Scientist: The target is the MSHA biogenesis protein MshK from Xanthomonadales: MYKFAAPFCAAALLFAASAGHAQTTPAKDAPVNCKGPFKALLEASHANRRGVTLFINGQSLSGIVAACHDDGSIELTSQQYSRIVVLAERIDGAAM

The starting minibinder is: EIIFDKEFEFTLSELFSSVSFKKISDNKYLIFVRKIKGGLRYDYKFRYDGKKLILLAMMEKKI

The predicted pose of the binder on its target:
């Protein structure tokens, strides 16, 4: 009628400890959704932590893209400035 | 006629650390404003065309 003593084993314990999702959390920041013709370059700056130079009305500024906002503003950081805010629609050119 | 950033108000009556102007062309100026508040230095770049003051960039630096 029944049996058992089927040996229950502690083996499940080890499996649970190692199951933290093999590729669980890459160390990347969350992606940004930038707008305009420079979208790919701005998003690459953020994803790769790589500086970009923006040209705006004859002026230039440089930084790493930290955020892109739905209202069209973009935040960057640099060694000199903790936060730089520009409007994507005002960007005349970009270089990386 | 002054275009404010989302979180900032800018009035002509405020005390500033400096204001400077650079003429770009007829009736067009680049205007630099520096304001110090709360341990931060805010550098603003504006373009002025005789009607509108357009914010080009705001830059923060901890001091």
């Amino acid at each position: 009628m029944y049996k058992f003593a089927a040996p229950f084993c502690a083996a499940a314990l080890l499996f649970a400890a190692s199951a933290g999702h093999a590729q669980t959390t890459p160390a990347k920041d969350a992606p940004v959704n930038c707008k305009g013709p420079f979208k790919a370059l701005l998003e690459a700056s953020h994803a790769n932590r790589r500086g970009v130079t923006l040209f705006i009305n004859g002026q230039s500024l440089s930084g790493i893209v930290a955020a892109c906002h739905d209202d069209g503003s973009i935040e960057l950081t640099s060694q000199q400035y903790s936060r730089i805010v520009v409007l994507a629609e005002r960007i005349d050119g970009a270089a990386m | 006629e002054i275009i404010f950033d989302k979180e900032f108000e800018f009035t002509l009556s405020e005390l500033f650390s400096s204001v400077s102007f650079k003429k770009i062309s007829d009736n067009k100026y680049l205007i630099f404003v520096r304001k110090i508040k709360g341990g931060l230095r805010y550098d603003y770049k504006f373009r002025y065309d005789g009607k509108k003051l357009i914010l080009l960039a705001m830059m923060e630096k901890k001091i």

How does it sit?

Colleague: Its fourth strand pairs with a target strand, with backbone hydrogen bonds from binder Met58 to target Val85 and from binder Glu60 to target Ser82 and Arg83. Binder Leu56 and Met59 add side-chain packing. All structures and binding effects here are computed, not measured.

Scientist: Take Met58Ile in the binder, where the backbone bonds to target Val85. What is the predicted effect on binding?

Colleague: None. Ile58 keeps the bond, probably because it involves only the main chain. The starting design remains the template, which changes only when a variant improves on it.

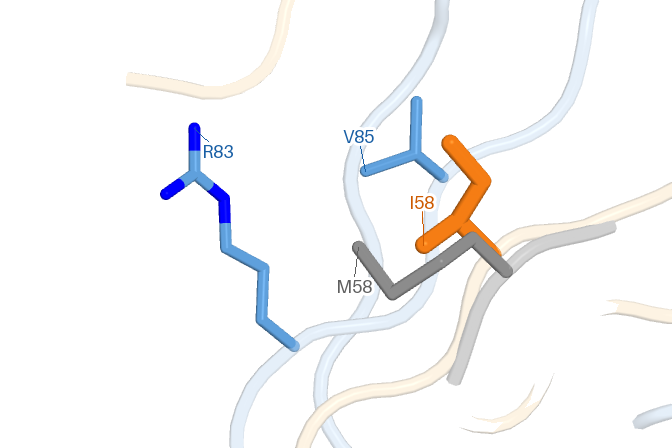
Met58Ile near target Arg83 and Val85, with the old side chain gray, the new one orange and target residues blue. Throughout, dashed lines are the polar contacts of just the one model drawn; some don't hold up in repeat predictions, and the text doesn't count them.

Scientist: Binder Ile24 grazes target Asn57, and Glu60 forms a salt bridge with target Arg83. Does Ile24Tyr+Glu60Phe retain, exceed or fall short of the template's binding?

Colleague: It is predicted to fall short. No reliable pose emerges. Phenylalanine cannot form the salt bridge, a plausible cost, but the two edits aren't separated.

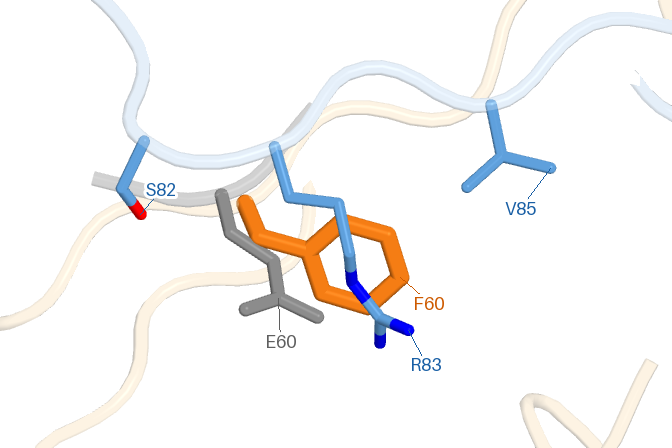
Glu60Phe laid onto the template's pose, beside target Ser82, Arg83 and Val85.

Scientist: Suppose Ile2Glu+Lys6Arg goes into the binder's helix, where neither residue steadily touches the target. What happens to binding?

Colleague: Predicted binding stays put. The pose shifts, but neither new side chain finds a lasting partner, which may be why.

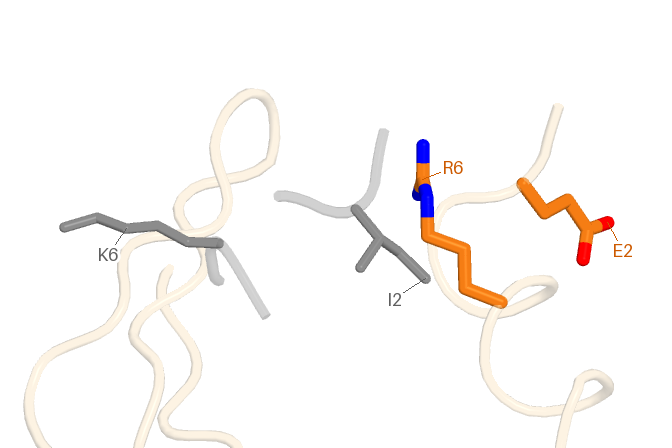
Ile2Glu+Lys6Arg, with the old binder laid onto the new pose and no target residue close enough to draw.

Scientist: Binder Arg47, in the third strand, only brushes target Asn57. How would Arg47Lys change the interaction?

Colleague: It likely wouldn't change the modelled strength. In a shifted pose, Lys47 rests against that loop asparagine and hydrogen-bonds to it. Such a bond may only repay the cost of displacing water.

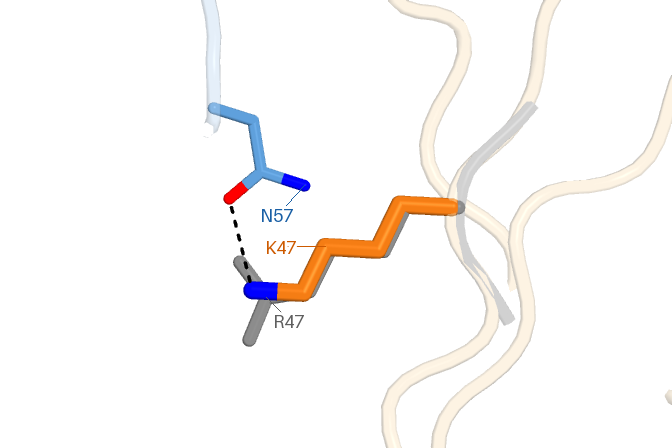
Arg47Lys beside target Asn57, with the old binder laid onto the new pose.

Scientist: Binder Leu30, in the second strand, lies against target Gln59, and Ile54, in the fourth, against target Arg90. A verdict on the predicted effect of Leu30Phe+Ile54His?

Colleague: None. The pose moves, Phe30 spreads over target Asn57, Gly58 and Gln59, and His54 adds a hydrogen bond to target Arg90. Extra contacts alone needn't make a better design.

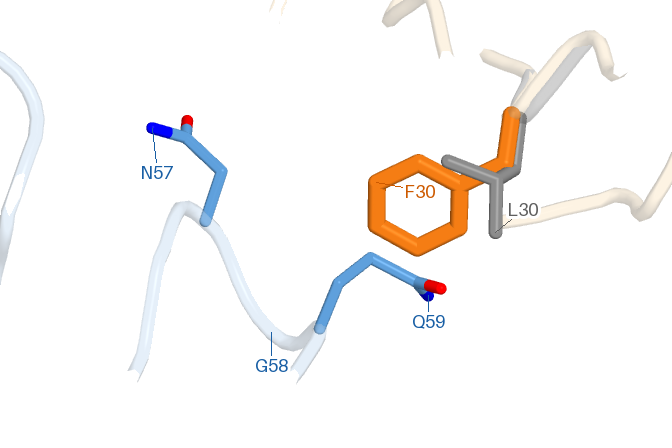
Leu30Phe beside target Asn57, Gly58 and Gln59, with the old binder laid onto the new pose.

Scientist: Binder loop residues Glu1 and Phe16 have no stable target contacts. How does Glu1Ser+Phe16Pro compare with the template?

Colleague: It exceeds it in predicted binding and becomes the template. Ser1 touches and hydrogen-bonds to Asp71 in a target loop, while Pro16 has no partner. A small hydroxyl plausibly suits that acid better than another negative charge, though proline could also help by stiffening its loop.

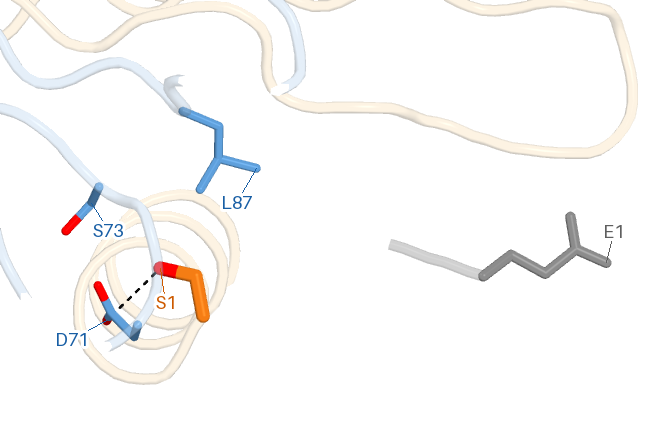
Glu1Ser near target Asp71, Ser73 and Leu87, with the old binder laid onto the new pose.

Scientist: Phe10, in the binder's helix, makes no lasting target contact. What happens with Phe10Arg?

Colleague: Predicted binding increases, and the edit is carried forward. Arg10 has no steady partner either, but the backbone of binder Leu55 gains a hydrogen bond to target Arg90. The benefit seems indirect, since contacts at the edited position don't explain it.

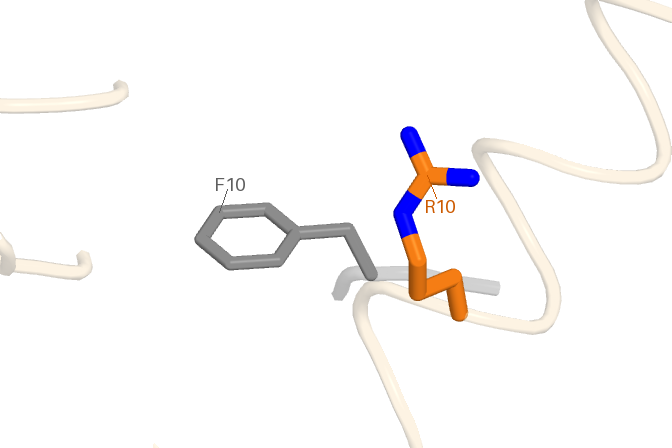
Phe10Arg, with no target residue close enough to draw.

Scientist: Binder Ile3 now rests on target Asp71, and Ile24 has no regular contact. How would Ile3Arg+Ile24Leu change the interaction?

Colleague: It would be expected to weaken it. Arg3 lies against target His69 and bonds through its backbone to target Asp71, while Leu24 stays unengaged. These contacts offer no clear reason for the decline.

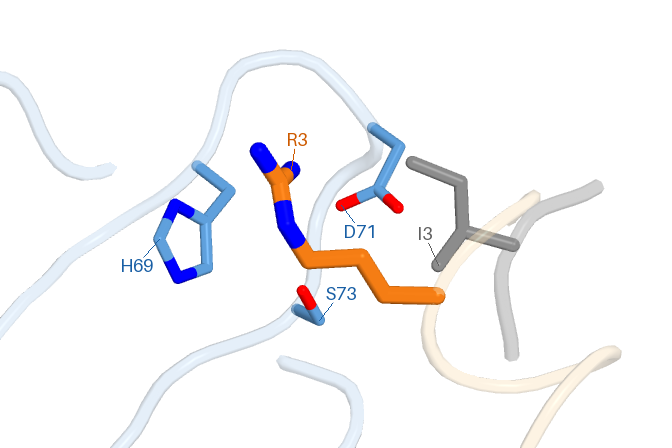
Ile3Arg near target His69, Asp71 and Ser73.

Scientist: Binder Ser1 bonds to target Asp71 and touches target Leu87, while Arg41 in the third strand skims target Tyr81. Briefly, what is predicted for Ser1Ala+Arg41Pro?

Colleague: A steep decline. There is no trustworthy pose to inspect. Alanine lacks serine's hydroxyl, and proline can disrupt a strand, so either or both could be responsible.

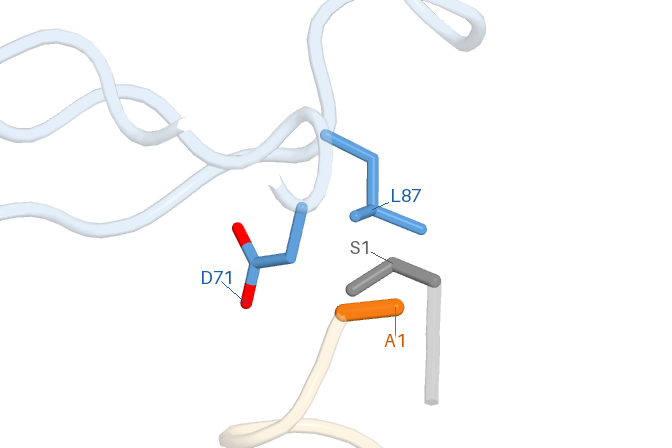
Ser1Ala near target Asp71 and Leu87.

Scientist: Binder Leu55, in the fourth strand, has that backbone bond to target Arg90. Does Leu55Pro match, beat or trail the template?

Colleague: It beats it in predicted binding and takes its place. Pro55 keeps the bond, binder Ile3 gains contact with target Ser73, and binder Met58 loses packing against target Val85. Proline's carbonyl can still accept a hydrogen bond, and its ring may hold the backbone in a useful shape.

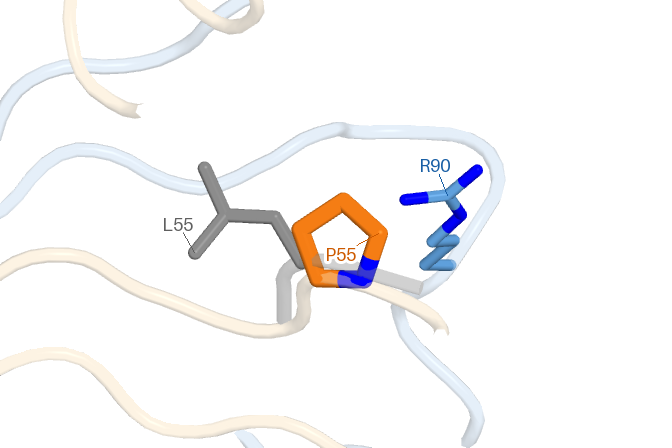
Leu55Pro beside target Arg90.

Scientist: Binder Ile3 now touches target His69, Asp71 and Ser73, with a backbone bond to the aspartate. Lys35, in the binder's second strand, has no steady partner. What happens with Ile3Arg+Lys35Val?

Colleague: Computed binding increases, making this the template. Arg3 keeps those contacts except Ser73, Val35 stays unengaged, and binder Glu60 gains a hydrogen bond to target Ser82. Ile3Arg was also in a poorer variant, so the difference may lie in its companion edit or the changed template.

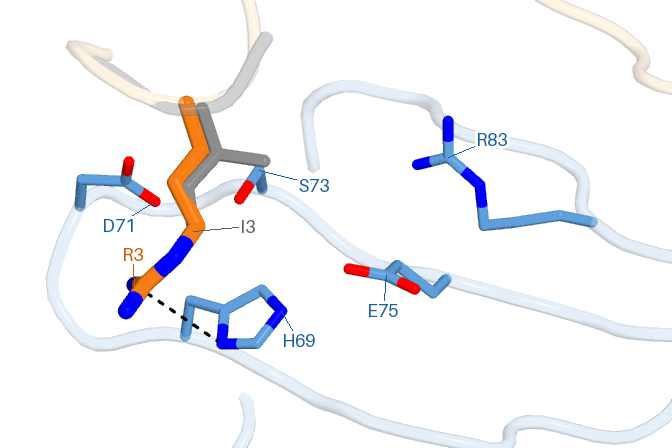
Ile3Arg with target His69, Asp71, Ser73, Glu75 and Arg83.

Scientist: How would Ser1Gln+Met58Ile change the interaction, given the serine's bond to target Asp71 and the methionine's backbone pairing with target Val85?

Colleague: It would weaken it greatly, by prediction. Ile58 keeps the pairing, but Gln1 hardly reaches Asp71. Binder Ile2 loses its backbone bond to that aspartate, and target Ser82 loses a hydrogen bond from binder Glu60 and packing from binder Lys62. Met58Ile alone was neutral, which points toward the longer glutamine, though that was on an earlier template.

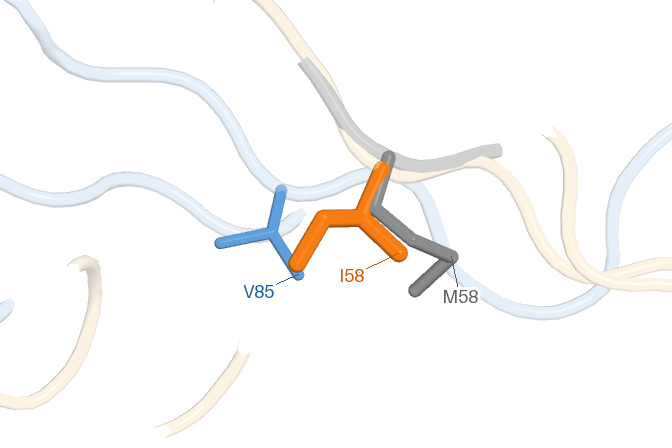
Met58Ile beside target Val85, with the old binder laid onto the new pose.

Scientist: Binder Pro55 and Met58 bond through their backbones to target Arg90 and Val85, respectively. What is the short verdict on Pro55Leu+Met58Ile?

Colleague: A large predicted decline. Ile58 stays paired, but Leu55 has no steady contact. Binder Arg3 loses packing against target Asp71, and binder Glu60 a bond to target Ser82. Undoing the helpful proline probably contributes, though isoleucine may also suit this template less well than the first.

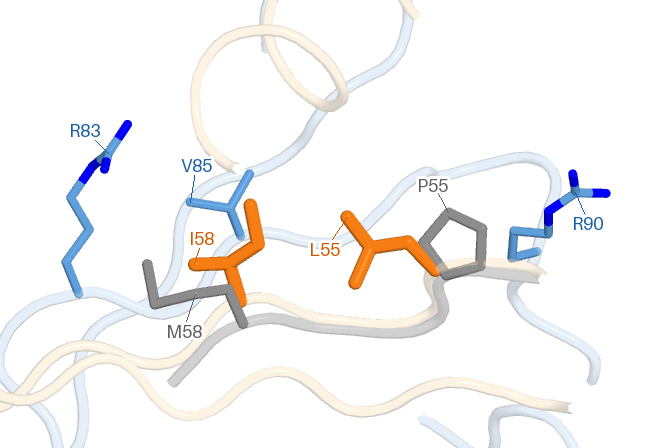
Pro55Leu+Met58Ile near target Arg83, Val85 and Arg90.

Scientist: Binder Met59 nestles against target Tyr81 and Ile84. Does Met59Leu retain, exceed or fall short of the template's binding?

Colleague: It is predicted to retain it, so the template stands. Leu59 covers the same residues, suggesting that either hydrophobic side chain serves. Binder Lys45 gains a hydrogen bond to target Gln59, and binder Lys61 meets target Tyr81, without evident benefit.

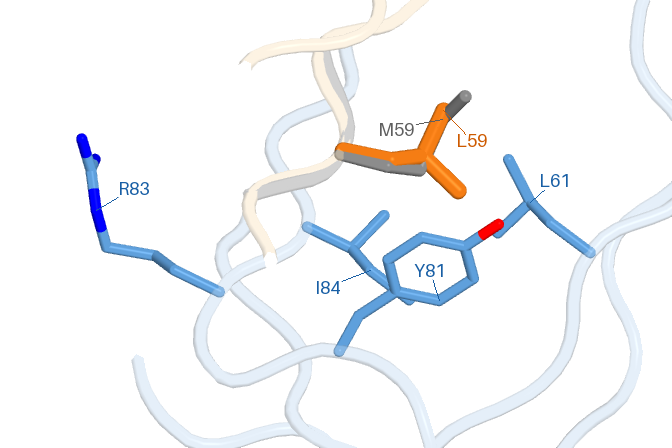
Met59Leu among target Leu61, Tyr81, Arg83 and Ile84.

Scientist: Besides pairing its backbone, binder Glu60 hydrogen-bonds to target Ser82 and forms the salt bridge with target Arg83. What happens with Glu60Ile?

Colleague: Predicted binding decreases sharply. Ile60 keeps the backbone bonds and still lies against Arg83, but the salt bridge and side-chain hydrogen bond vanish. Binder Ile2 also loses its bond to target Asp71, and binder Lys62 its contact with target Ser82. This lone edit suggests that the carboxylate supplies something packing cannot replace.

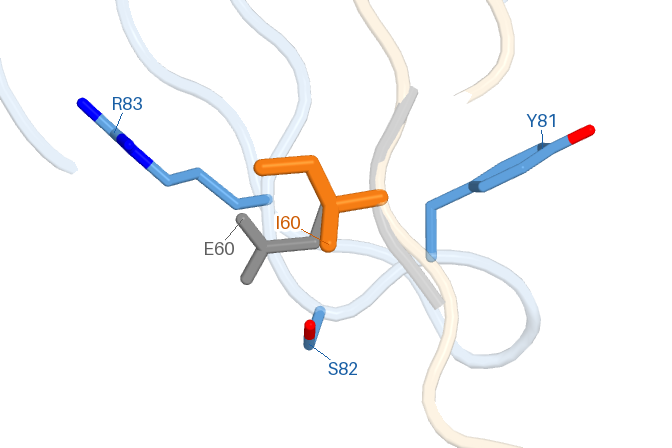
Glu60Ile beside target Tyr81, Ser82 and Arg83.

Scientist: Binder Leu56 sits against target Ile56 and Asn57, and Met58 pairs with target Val85. How would Leu56Tyr+Met58Asp change the interaction?

Colleague: It would be expected to weaken it severely. The variant has no dependable pose. Tyrosine may be too bulky for that spot, and aspartate is a poor strand former that would put charge near a valine, but neither cause is isolated.

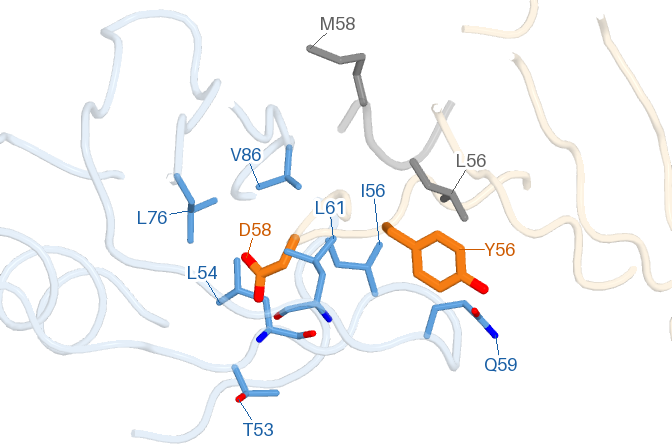
Leu56Tyr+Met58Asp laid onto the template's pose, near target residues including Ile56, Gln59, Leu61 and Val86.

Scientist: Phe4, in the binder's helix, covers target Val85, Val86 and Leu87. How would you sum up Phe4Gln?

Colleague: A large decline in predicted binding. Gln4 hydrogen-bonds with target Asp71 and still touches Leu87, but leaves both valines. The backbone bonds from binder Ile2 to target Asp71 and binder Pro55 to target Arg90 disappear, and binder Arg10 comes near the like-charged target Arg83. New polar bonds apparently cannot replace a ring on this hydrophobic strand.

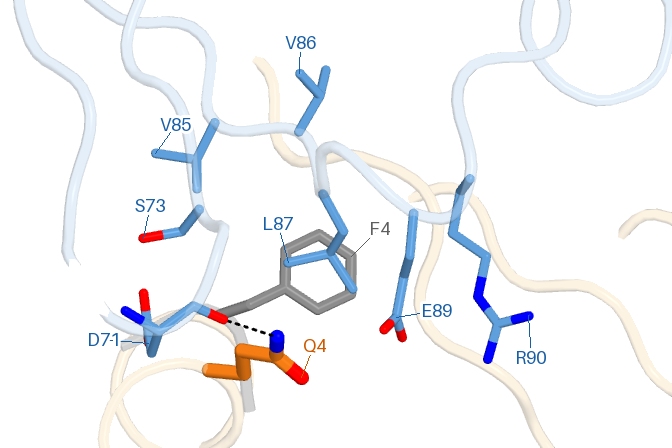
Phe4Gln near target residues including Asp71, Val85, Val86 and Leu87.

Scientist: Which design is best overall?

Colleague: The one carrying Glu1Ser+Ile3Arg+Phe10Arg+Phe16Pro+Lys35Val+Leu55Pro. It is predicted to bind far better than the start, with a confidently modelled interface: SIRFDKEFERTLSELPSSVSFKKISDNKYLIFVRVIKGGLRYDYKFRYDGKKLIPLAMMEKKI

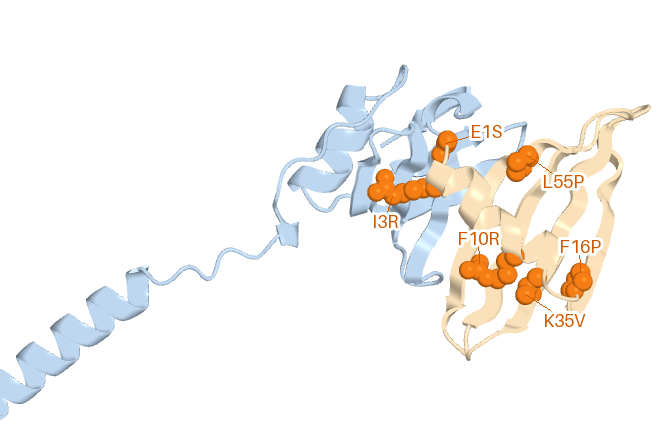
The final complex, with the target pale blue, the binder pale orange and side chains that differ from the start as orange spheres.

Scientist: So what does this target want from a binder?

Colleague: The predictions favor a strand paired with target Ser82, Arg83 and Val85, carrying glutamate at binder position 60 to meet the serine and arginine. Along that binder strand, they favor proline at 55, accept methionine or leucine at 59, and support keeping Leu56 and Met58, though the evidence for those two comes from combined edits.

At the binder's amino terminus, they favor a hydrophobic ring at position 4, over target Val85 through Leu87, and probably a small hydroxyl at position 1, beside target Asp71. Positions without direct contact can matter too, as binder Arg10 shows, whereas extra contacts around target Asn57 and Gln59 bring no clear gain. Above all, the predictions argue against trading the binder's Glu60 for a hydrophobic residue or its Phe4 for a polar one.